# Mutations in a minibinder against a DUF2255 family protein

The target is a DUF2255 family protein from Weeksellaceae.

Target sequence: MTKQEFKESIDSEILTGIKAGTDDHRFLDIWMVIVDDRIFARSWGIAERSWYNTFLNNENGKIKSGDKVFNIKAKIPEDLYELEEPINNAYMKTYDFGTNAFFAKGLAGKKHVEKTMEFILEDEVV

Starting binder sequence: MLEEIKEYLKNPENLSKVIKILKKANPQLELDEEEYFELAVEYIQFYIKEGGSFEDLKKEVAEV

Co-folded model of the target and the binder:
Amino acid sequence: MTKQEFKESIDSEILTGIKAGTDDHRFLDIWMVIVDDRIFARSWGIAERSWYNTFLNNENGKIKSGDKVFNIKAKIPEDLYELEEPINNAYMKTYDFGTNAFFAKGLAGKKHVEKTMEFILEDEVV
Amino acid sequence: MLEEIKEYLKNPENLSKVIKILKKANPQLELDEEEYFELAVEYIQFYIKEGGSFEDLKKEVAEV
């Protein structure tokens, strides 16, 4: 699967699996958005073991969309605050329904905006 | 209305069920007890603000 096809798969899904770090854990379903061909997610957790805090100490991880998996590197985007509004809009466009709408509106809060991570695709896990 | 919501959520069974609804929608949630309580209050307030009734919410929670 190409990186472009994988990004289209992520963009079409409500929940996308993340593995942060190199430990063998189950995938955790989170909300990912695509903005300008870049992959982002915002953390909701405050616990030390949140996927966001794990990536601060180990940039390596995996993304699962459908039955496909890619290795990734995580980074804090340098343009984090310029991306605030485009990412807010992407979340609202994708998740503004039912109980999801509560969380989509909540992700615009400053404490969640500051916990934005970008994922850079590497090789597909075959 | 806020006090009625808080009183409802002081029942551990009701709080636990609301948390289950929230975690089903947002599986990454990993909060402490106080933060889960505050989030549950905010969710019920949101539900009502968007046109739901507190009685309808209680019925949905009872089905969890």
């Amino acid at each position: 699967m190409t990186k472009q096809e994988f990004k289209e798969s992520i963009d079409s899904e409500i929940l996308t699996g993340i593995k942060a770090g190199t430990d063998d854990h189950r995938f955790l379903d989170i909300w990912m958005v695509i903005v300008d061909d870049r992959i982002f997610a915002r953390s909701w957790g405050i616990a030390e073991r949140s996927w966001y805090n794990t990536f601060l100490n180990n940039e390596n991880g995996k993304i699962k969309s459908g039955d496909k998996v890619f290795n990734i590197k995580a980074k804090i985007p340098e343009d984090l605050y310029e991306l605030e509004e485009p990412i807010n809009n992407a979340y609202m466009k994708t998740y503004d329904f039912g109980t999801n709408a509560f969380f989509a509106k909540g992700l615009a809060g400053k404490k969640h905006v500051e916990k934005t991570m970008e994922f850079i695709l590497e090789d597909e896990v075959v | 209305m806020l006090e009625e919501i808080k009183e409802y959520l002081k029942n551990p069974e009701n709080l636990s069920k609301v948390i289950k609804i929230l975690k089903k929608a947002n599986p990454q949630l990993e909060l402490d007890e106080e933060e889960y309580f505050e989030l549950a209050v905010e969710y019920i307030q949101f539900y009502i603000k968007e046109g739901g009734s507190f009685e309808d919410l209680k019925k949905e929670v009872a089905e969890v």

None of these binders has been made or tested; their structures and binding effects are all computed predictions.

1. How would mutating binder tyrosine 43 to aspartate change engagement with the target? Result: It weakens predicted engagement, so the starting design remains the reference. Tyr43, in helix 3, hydrogen-bonds to target Thr99 and rests against Thr99 and Phe102. The mutant cannot be placed reliably, but a short, charged side chain is presumably a poor substitute for a ring beside a hydrophobic partner.

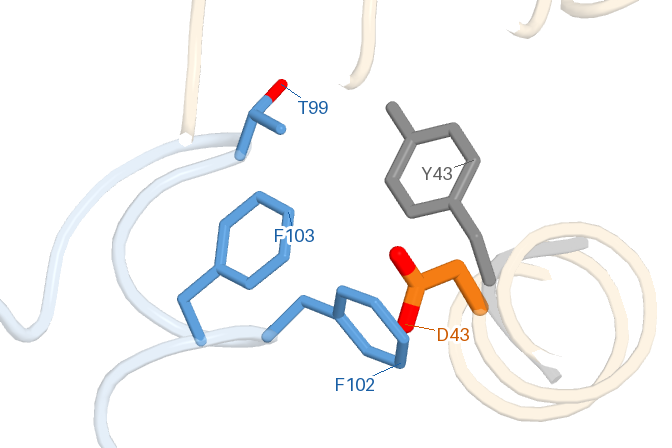
Tyrosine 43 to aspartate, laid onto the reference pose, with the old side chain gray, the new one orange and target Thr99, Phe102 and Phe103 blue. Here and below, any dashes link polar atoms that lie close in one sampled model; the text counts only contacts that most of the models share.

2. Suppose we change binder isoleucine 21 to valine. What happens to binding? Result: Little change is predicted, and the reference stays. Ile21, in helix 2, only grazes target Thr99, so trimming it may cost little, though the mutant's position on the target is uncertain.

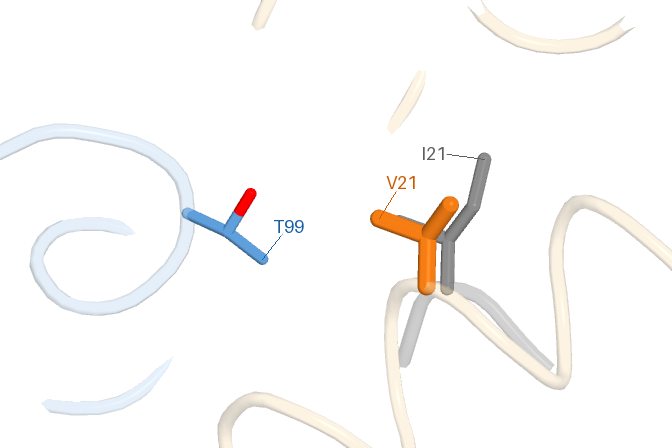
Isoleucine 21 to valine, beside target Thr99.

3. Does mutating binder asparagine 26 to methionine weaken the interaction? Result: No, the predicted interaction tightens greatly, and this mutant becomes the reference. Asn26, in the loop after helix 2, touches target Phe103, whereas methionine reaches both Phe103 and Trp31. A flexible, nonpolar chain plausibly suits these aromatic rings better than a polar amide. Elsewhere, binder Ile21 settles against target Thr99, and binder Leu39 against target Phe103. Target Lys105 loses its salt bridge with binder Glu50 and finds the like charge of binder Lys49 nearby.

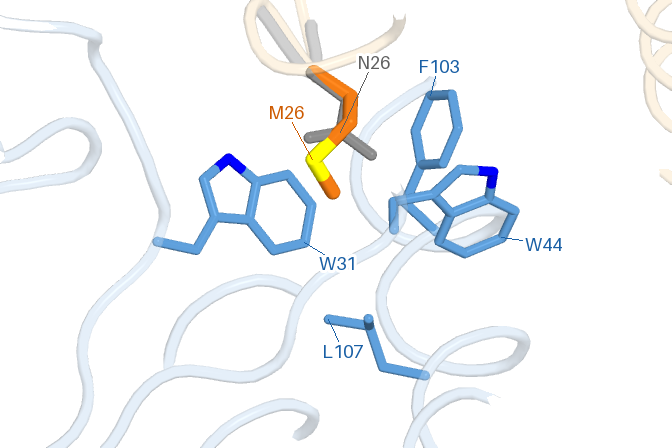
Asparagine 26 to methionine, with target Trp31, Trp44, Phe103 and Leu107.

4. Is the binder better, worse or the same if we change phenylalanine 46 to leucine? Result: Far worse than the reference, by prediction. Phe46, in helix 3, lies against target Ala101 and Phe102, while leucine keeps only Phe102. The salt bridge from binder Glu50 to target Lys105 returns and the like-charge encounter disappears, but apparently neither makes up for losing the broad ring.

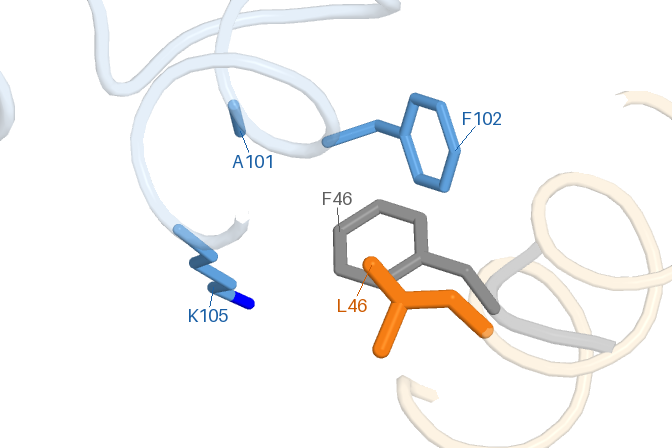
Phenylalanine 46 to leucine, with target Ala101, Phe102 and Lys105.

5. Does mutating binder tyrosine 43 to lysine sacrifice binding strength? Result: Yes, a great deal of predicted strength is lost. Tyrosine offers a hydrogen bond to target Thr99 and a flat surface to Thr99 and Phe102. A flexible, charged chain probably cannot imitate this, although no dependable arrangement emerges for the mutant.

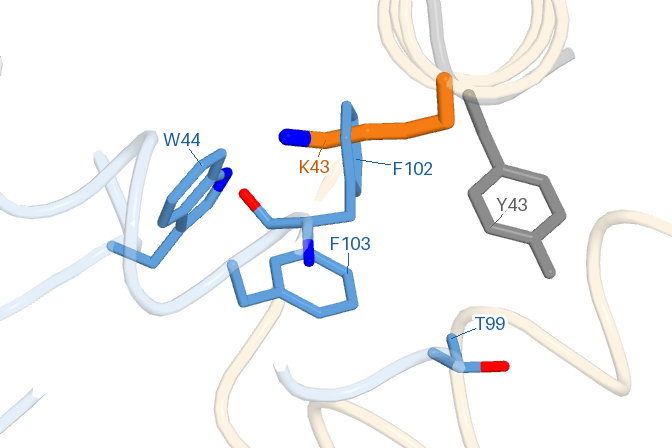
Tyrosine 43 to lysine, laid onto the reference pose, with target Trp44, Thr99, Phe102 and Phe103.

6. How would changing binder tyrosine 43 to phenylalanine affect engagement? Result: It weakens modelled engagement. The ring still meets target Thr99 and Phe102, but the hydrogen bond to Thr99 is gone. Since these side chains differ only by a hydroxyl, we can infer that this group contributes in the current reference.

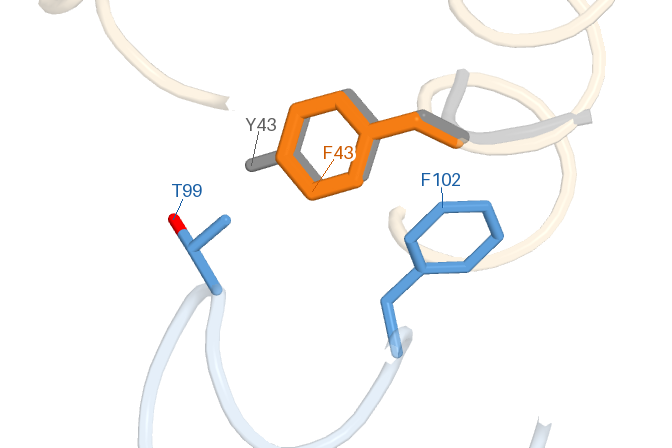
Tyrosine 43 to phenylalanine, with target Thr99 and Phe102.

7. Suppose we mutate binder alanine 25 to asparagine. What happens to binding? Result: It is expected to weaken sharply. Ala25, in helix 2, hydrogen-bonds through its backbone to target Trp31 and nestles against target Thr99 and Phe103. The mutant's placement is unresolved, but there may be little room here for more than a methyl group.

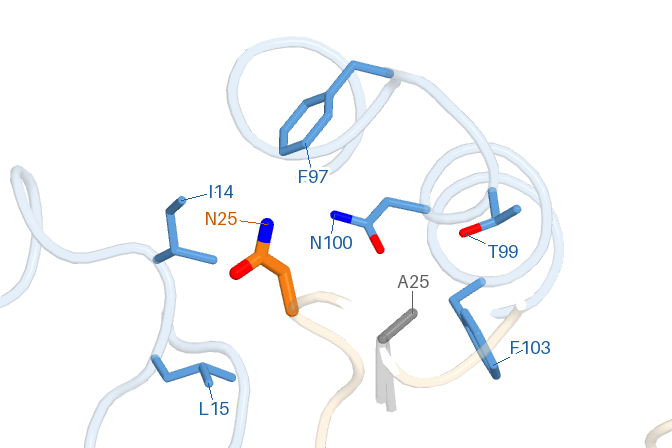
Alanine 25 to asparagine, with target residues including Thr99, Asn100 and Phe103.

8. Does mutating binder methionine 26 to tryptophan weaken the interaction? Result: Yes, the predicted interaction is much weaker. Tryptophan keeps target Trp31 and Phe103 and adds Trp44 and Leu107, while binder Ala25 reaches target Asn100 and binder Glu50 regains its salt bridge. However, binder Pro27 leaves target Asp29, and binder Gln28 loses both its packing against target Trp44 and its hydrogen bond to that residue's backbone. The bulky ring seems to gain contacts at its neighbours' expense.

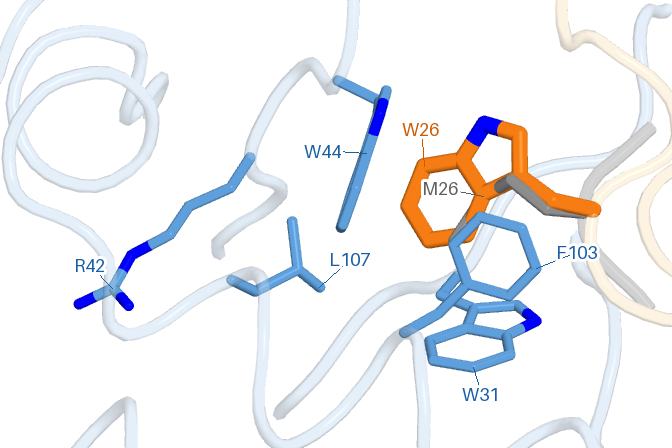
Methionine 26 to tryptophan, with target Trp31, Arg42, Trp44, Phe103 and Leu107.

9. Is the binder better, worse or the same if we change leucine 39 to valine? Result: Worse than the reference, as modelled. Leu39, in helix 3, spans target Phe102 and Phe103, but the shorter valine touches only Phe102. Target Lys105 gains contact with binder Phe46 and a salt bridge with binder Glu50. Valine's shorter reach, or its poorer fit to a helix, may outweigh those gains.

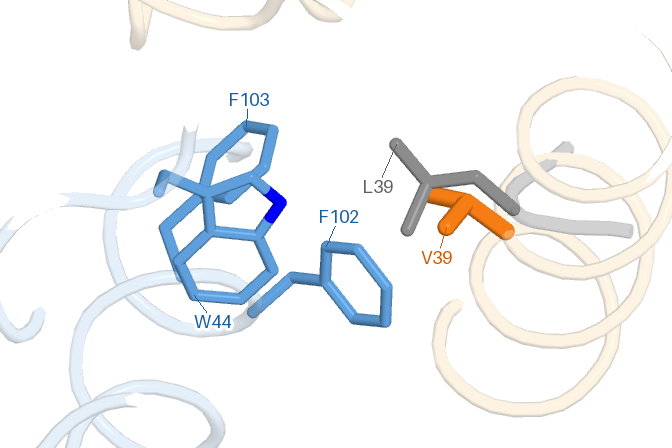
Leucine 39 to valine, with target Trp44, Phe102 and Phe103.

10. Does changing binder alanine 25 to leucine sacrifice binding strength? Result: Yes, predicted strength falls steeply. Alanine sits against target Thr99 and Phe103, while the leucine mutant has no trustworthy placement. With polar asparagine and nonpolar leucine both faring badly, size is a likelier cause than polarity.

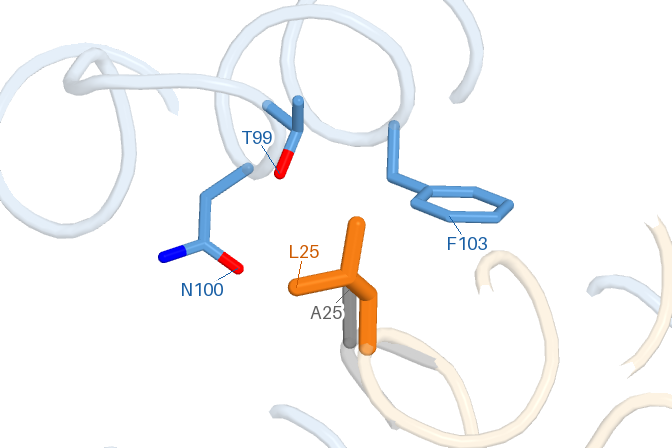
Alanine 25 to leucine, with target Thr99, Asn100 and Phe103.

11. How would mutating binder phenylalanine 46 to arginine change engagement? Result: It weakens computed engagement. Arginine keeps target Phe102, loses Ala101 and brings a positive charge near target Lys105, although binder Lys49 no longer crowds that lysine and binder Glu50 pairs with it again. Uncharged leucine fares worse still, so loss of the ring and its Ala101 contact is a better shared explanation than repulsion.

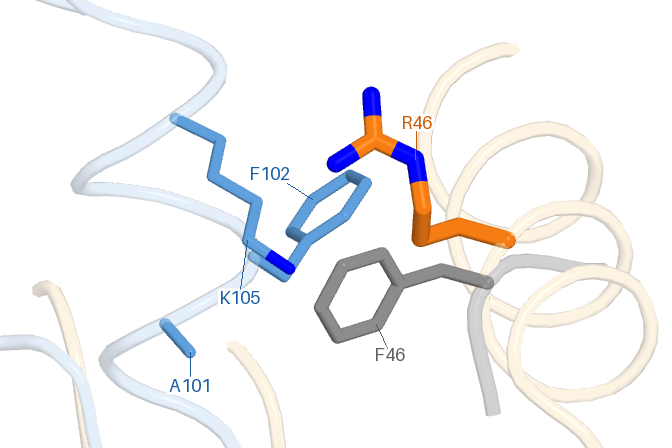
Phenylalanine 46 to arginine, with target Ala101, Phe102 and Lys105.

12. Suppose we change binder glutamate 35 to leucine. What happens to binding? Result: It is predicted to weaken greatly. Glu35, in helix 3, only brushes target Ile46, and leucine makes fuller contact there. Binder Met26 also gains target Trp44, but binder Leu29 loses it, and binder Leu39 loses target Phe103. The new hydrophobic contact may disturb more useful packing nearby.

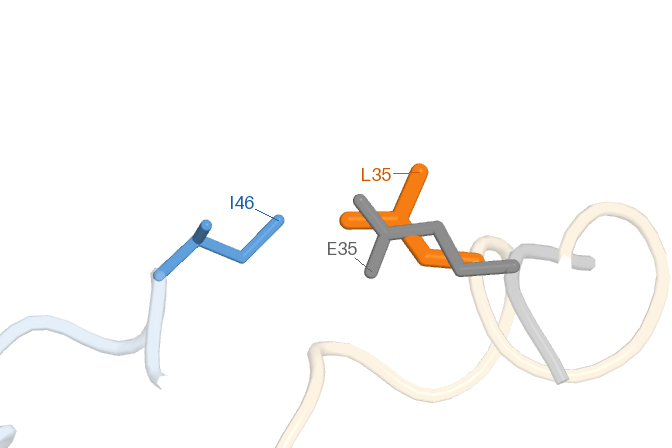
Glutamate 35 to leucine, beside target Ile46.

13. Does mutating binder glycine 52 to lysine weaken the interaction? Result: No, the predicted interaction tightens, and this mutant, which retains Met26, becomes the reference. Neither residue at this loop position makes lasting contact with the target. Elsewhere, binder Tyr47 gains hydrogen bonds to the backbone of target Gly98 and Thr99, binder Phe46 reaches target Lys105, and binder Lys49 is no longer close to that like charge. Target Thr99 loses its contact with binder Ala25 and its hydrogen bond with binder Tyr43. The benefit appears indirect, and the contacts do not show how lysine produces it.

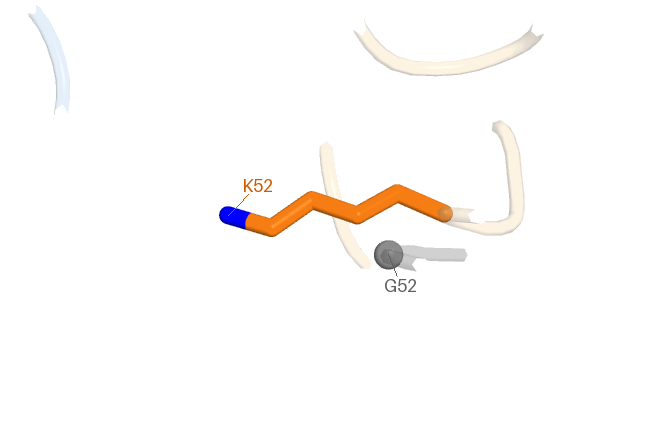
Glycine 52 to lysine, with no target residue close enough to draw.

14. Is the binder better, worse or the same if we change methionine 26 to isoleucine? Result: Far worse than the reference in predicted binding. Methionine lies against target Trp31 and Phe103, whereas the mutant cannot be positioned with confidence. Taken with asparagine and tryptophan, this suggests that the site needs a long, slender, nonpolar chain, and that hydrophobicity alone is insufficient.

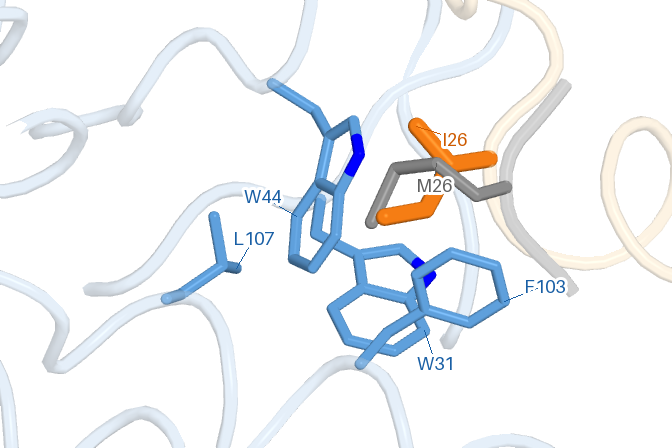
Methionine 26 to isoleucine, with target Trp31, Trp44, Phe103 and Leu107.

15. Does mutating binder alanine 25 to phenylalanine sacrifice binding strength? Result: Yes, the computed loss is large. Ala25 now touches target Asn100 and Phe103 and retains its backbone hydrogen bond to target Trp31. The mutant's contacts are uncertain, but the outcome again fits a space too tight for a larger side chain.

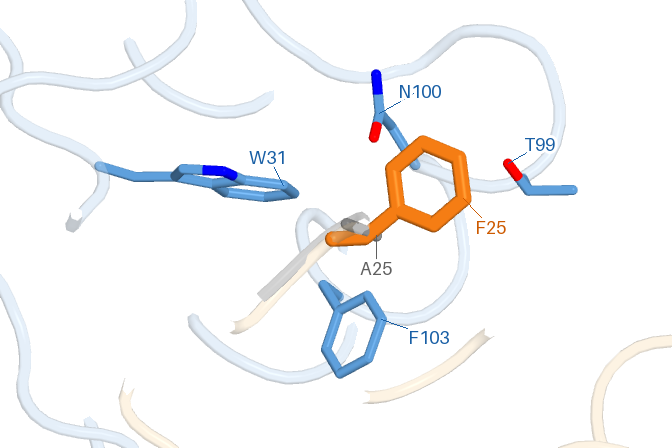
Alanine 25 to phenylalanine, with target Trp31, Thr99, Asn100 and Phe103.

16. How would changing binder tyrosine 47 to phenylalanine affect engagement? Result: It leaves predicted engagement about the same, and the reference keeps tyrosine. Tyr47, in helix 3, hydrogen-bonds to the backbone of target Gly98, Thr99 and Phe102 and leans on Phe102. Phenylalanine gives up those bonds but touches both Thr99 and Phe102. The added packing may compensate, or the bonds may offer little advantage over bonds to water.

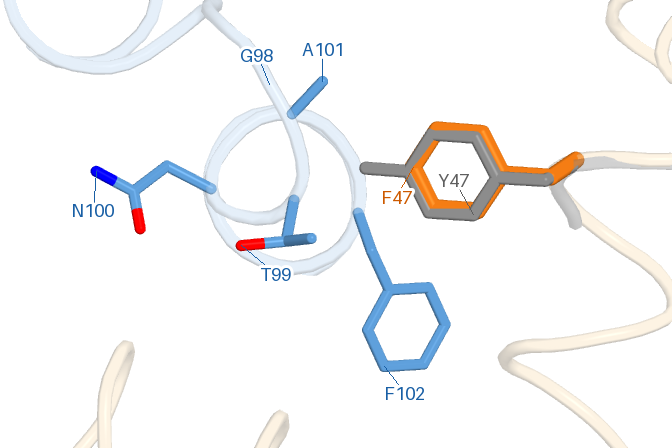
Tyrosine 47 to phenylalanine, with target Gly98 through Phe102.

17. Suppose we mutate binder proline 27 to leucine. What happens to binding? Result: It is expected to weaken severely. Pro27, in the loop, rests on target Leu15 and Asp29. Leucine instead meets target Trp31 and Phe103, and the binder shifts. The backbone hydrogen bond to Trp31 passes from binder Ala25 to Met26, which trades its packing on Trp31 for target Ile14. Binder Ala25 also replaces Ile21 against target Thr99. Proline's rigid ring may be holding the loop in register.

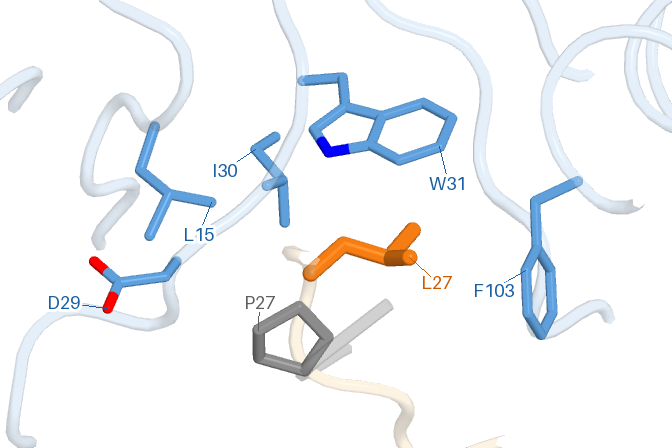
Proline 27 to leucine, with target Leu15, Asp29, Ile30, Trp31 and Phe103.

18. Does mutating binder glutamine 28 to glutamate weaken the interaction? Result: No, the modelled interaction tightens, and the mutation joins Met26 and Lys52 in the reference. Gln28, in the loop, touches target Leu28, Ile30 and Trp44 and hydrogen-bonds to target Trp51 and the Trp44 backbone. Glutamate keeps all of this, adding packing against Trp51 and a hydrogen bond to the backbone of target Gly45, although binder Leu39 loses target Phe103. A carboxylate accepts hydrogen bonds through both oxygens, which probably suits the NH groups at this site.

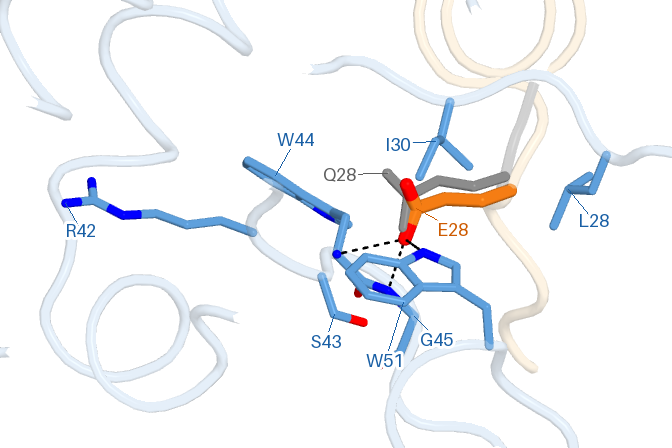
Glutamine 28 to glutamate, with target residues including Leu28, Ile30, Trp44, Gly45 and Trp51.

19. Is the binder better, worse or the same if we change tyrosine 43 to lysine in this newer reference? Result: Far worse, by prediction. Both side chains touch target Phe102, and binder Ala25 regains target Thr99, so the contacts alone do not explain the loss. Placing a charge where an aromatic ring sits may again be costly.

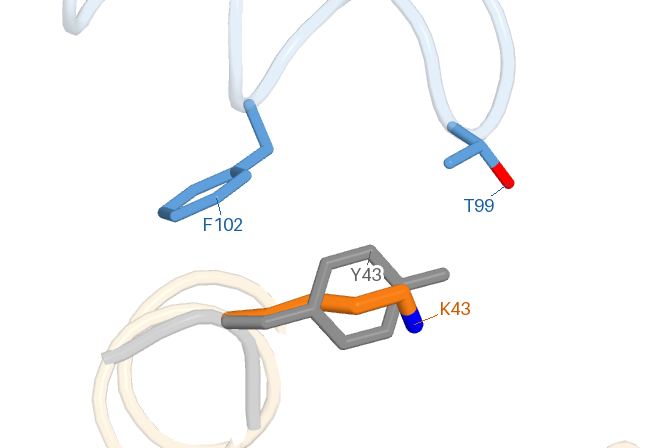
Tyrosine 43 to lysine, with target Thr99 and Phe102.

The best design overall is mutant 18, which combines asparagine 26 to methionine, glycine 52 to lysine and glutamine 28 to glutamate. It is predicted to bind far better than the starting design, and its interface is modelled with confidence.

Final binder sequence: MLEEIKEYLKNPENLSKVIKILKKAMPELELDEEEYFELAVEYIQFYIKEGKSFEDLKKEVAEV

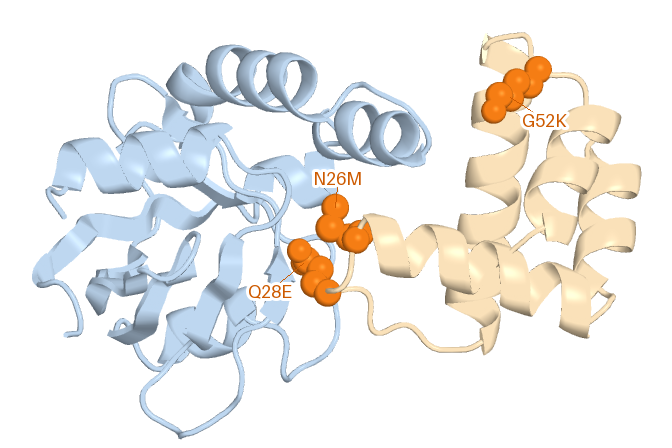
The final complex, with the target pale blue, the binder pale orange and the side chains that differ from the start as orange spheres.

What, then, does this target want from a binder? At the end of helix 2 and in the following loop, the predictions favor a precise fit. They prefer tiny Ala25 against target Phe103, flexible, nonpolar Met26 among target Trp31, Trp44 and Phe103, and rigid Pro27 on target Leu15 and Asp29. At binder position 28, they favor a carboxylate that bonds to target Trp51 and the backbone of Trp44 and Gly45.

Along helix 3, they favor surrounding target Phe102 with binder Leu39 and aromatic rings at positions 43, 46 and 47. Tyrosine is preferred at 43 and phenylalanine at 46, while either serves at 47. Away from direct contact, lysine does better than glycine at binder position 52, for reasons that remain unclear.

The predictions argue against enlarging binder Ala25, putting branched or bulky residues at 26, placing leucine at 27 or 35, shortening Leu39, and swapping the rings at 43 or 46 for charged or aliphatic chains. An extra contact is no assurance of better predicted binding, especially when neighbouring residues lose theirs.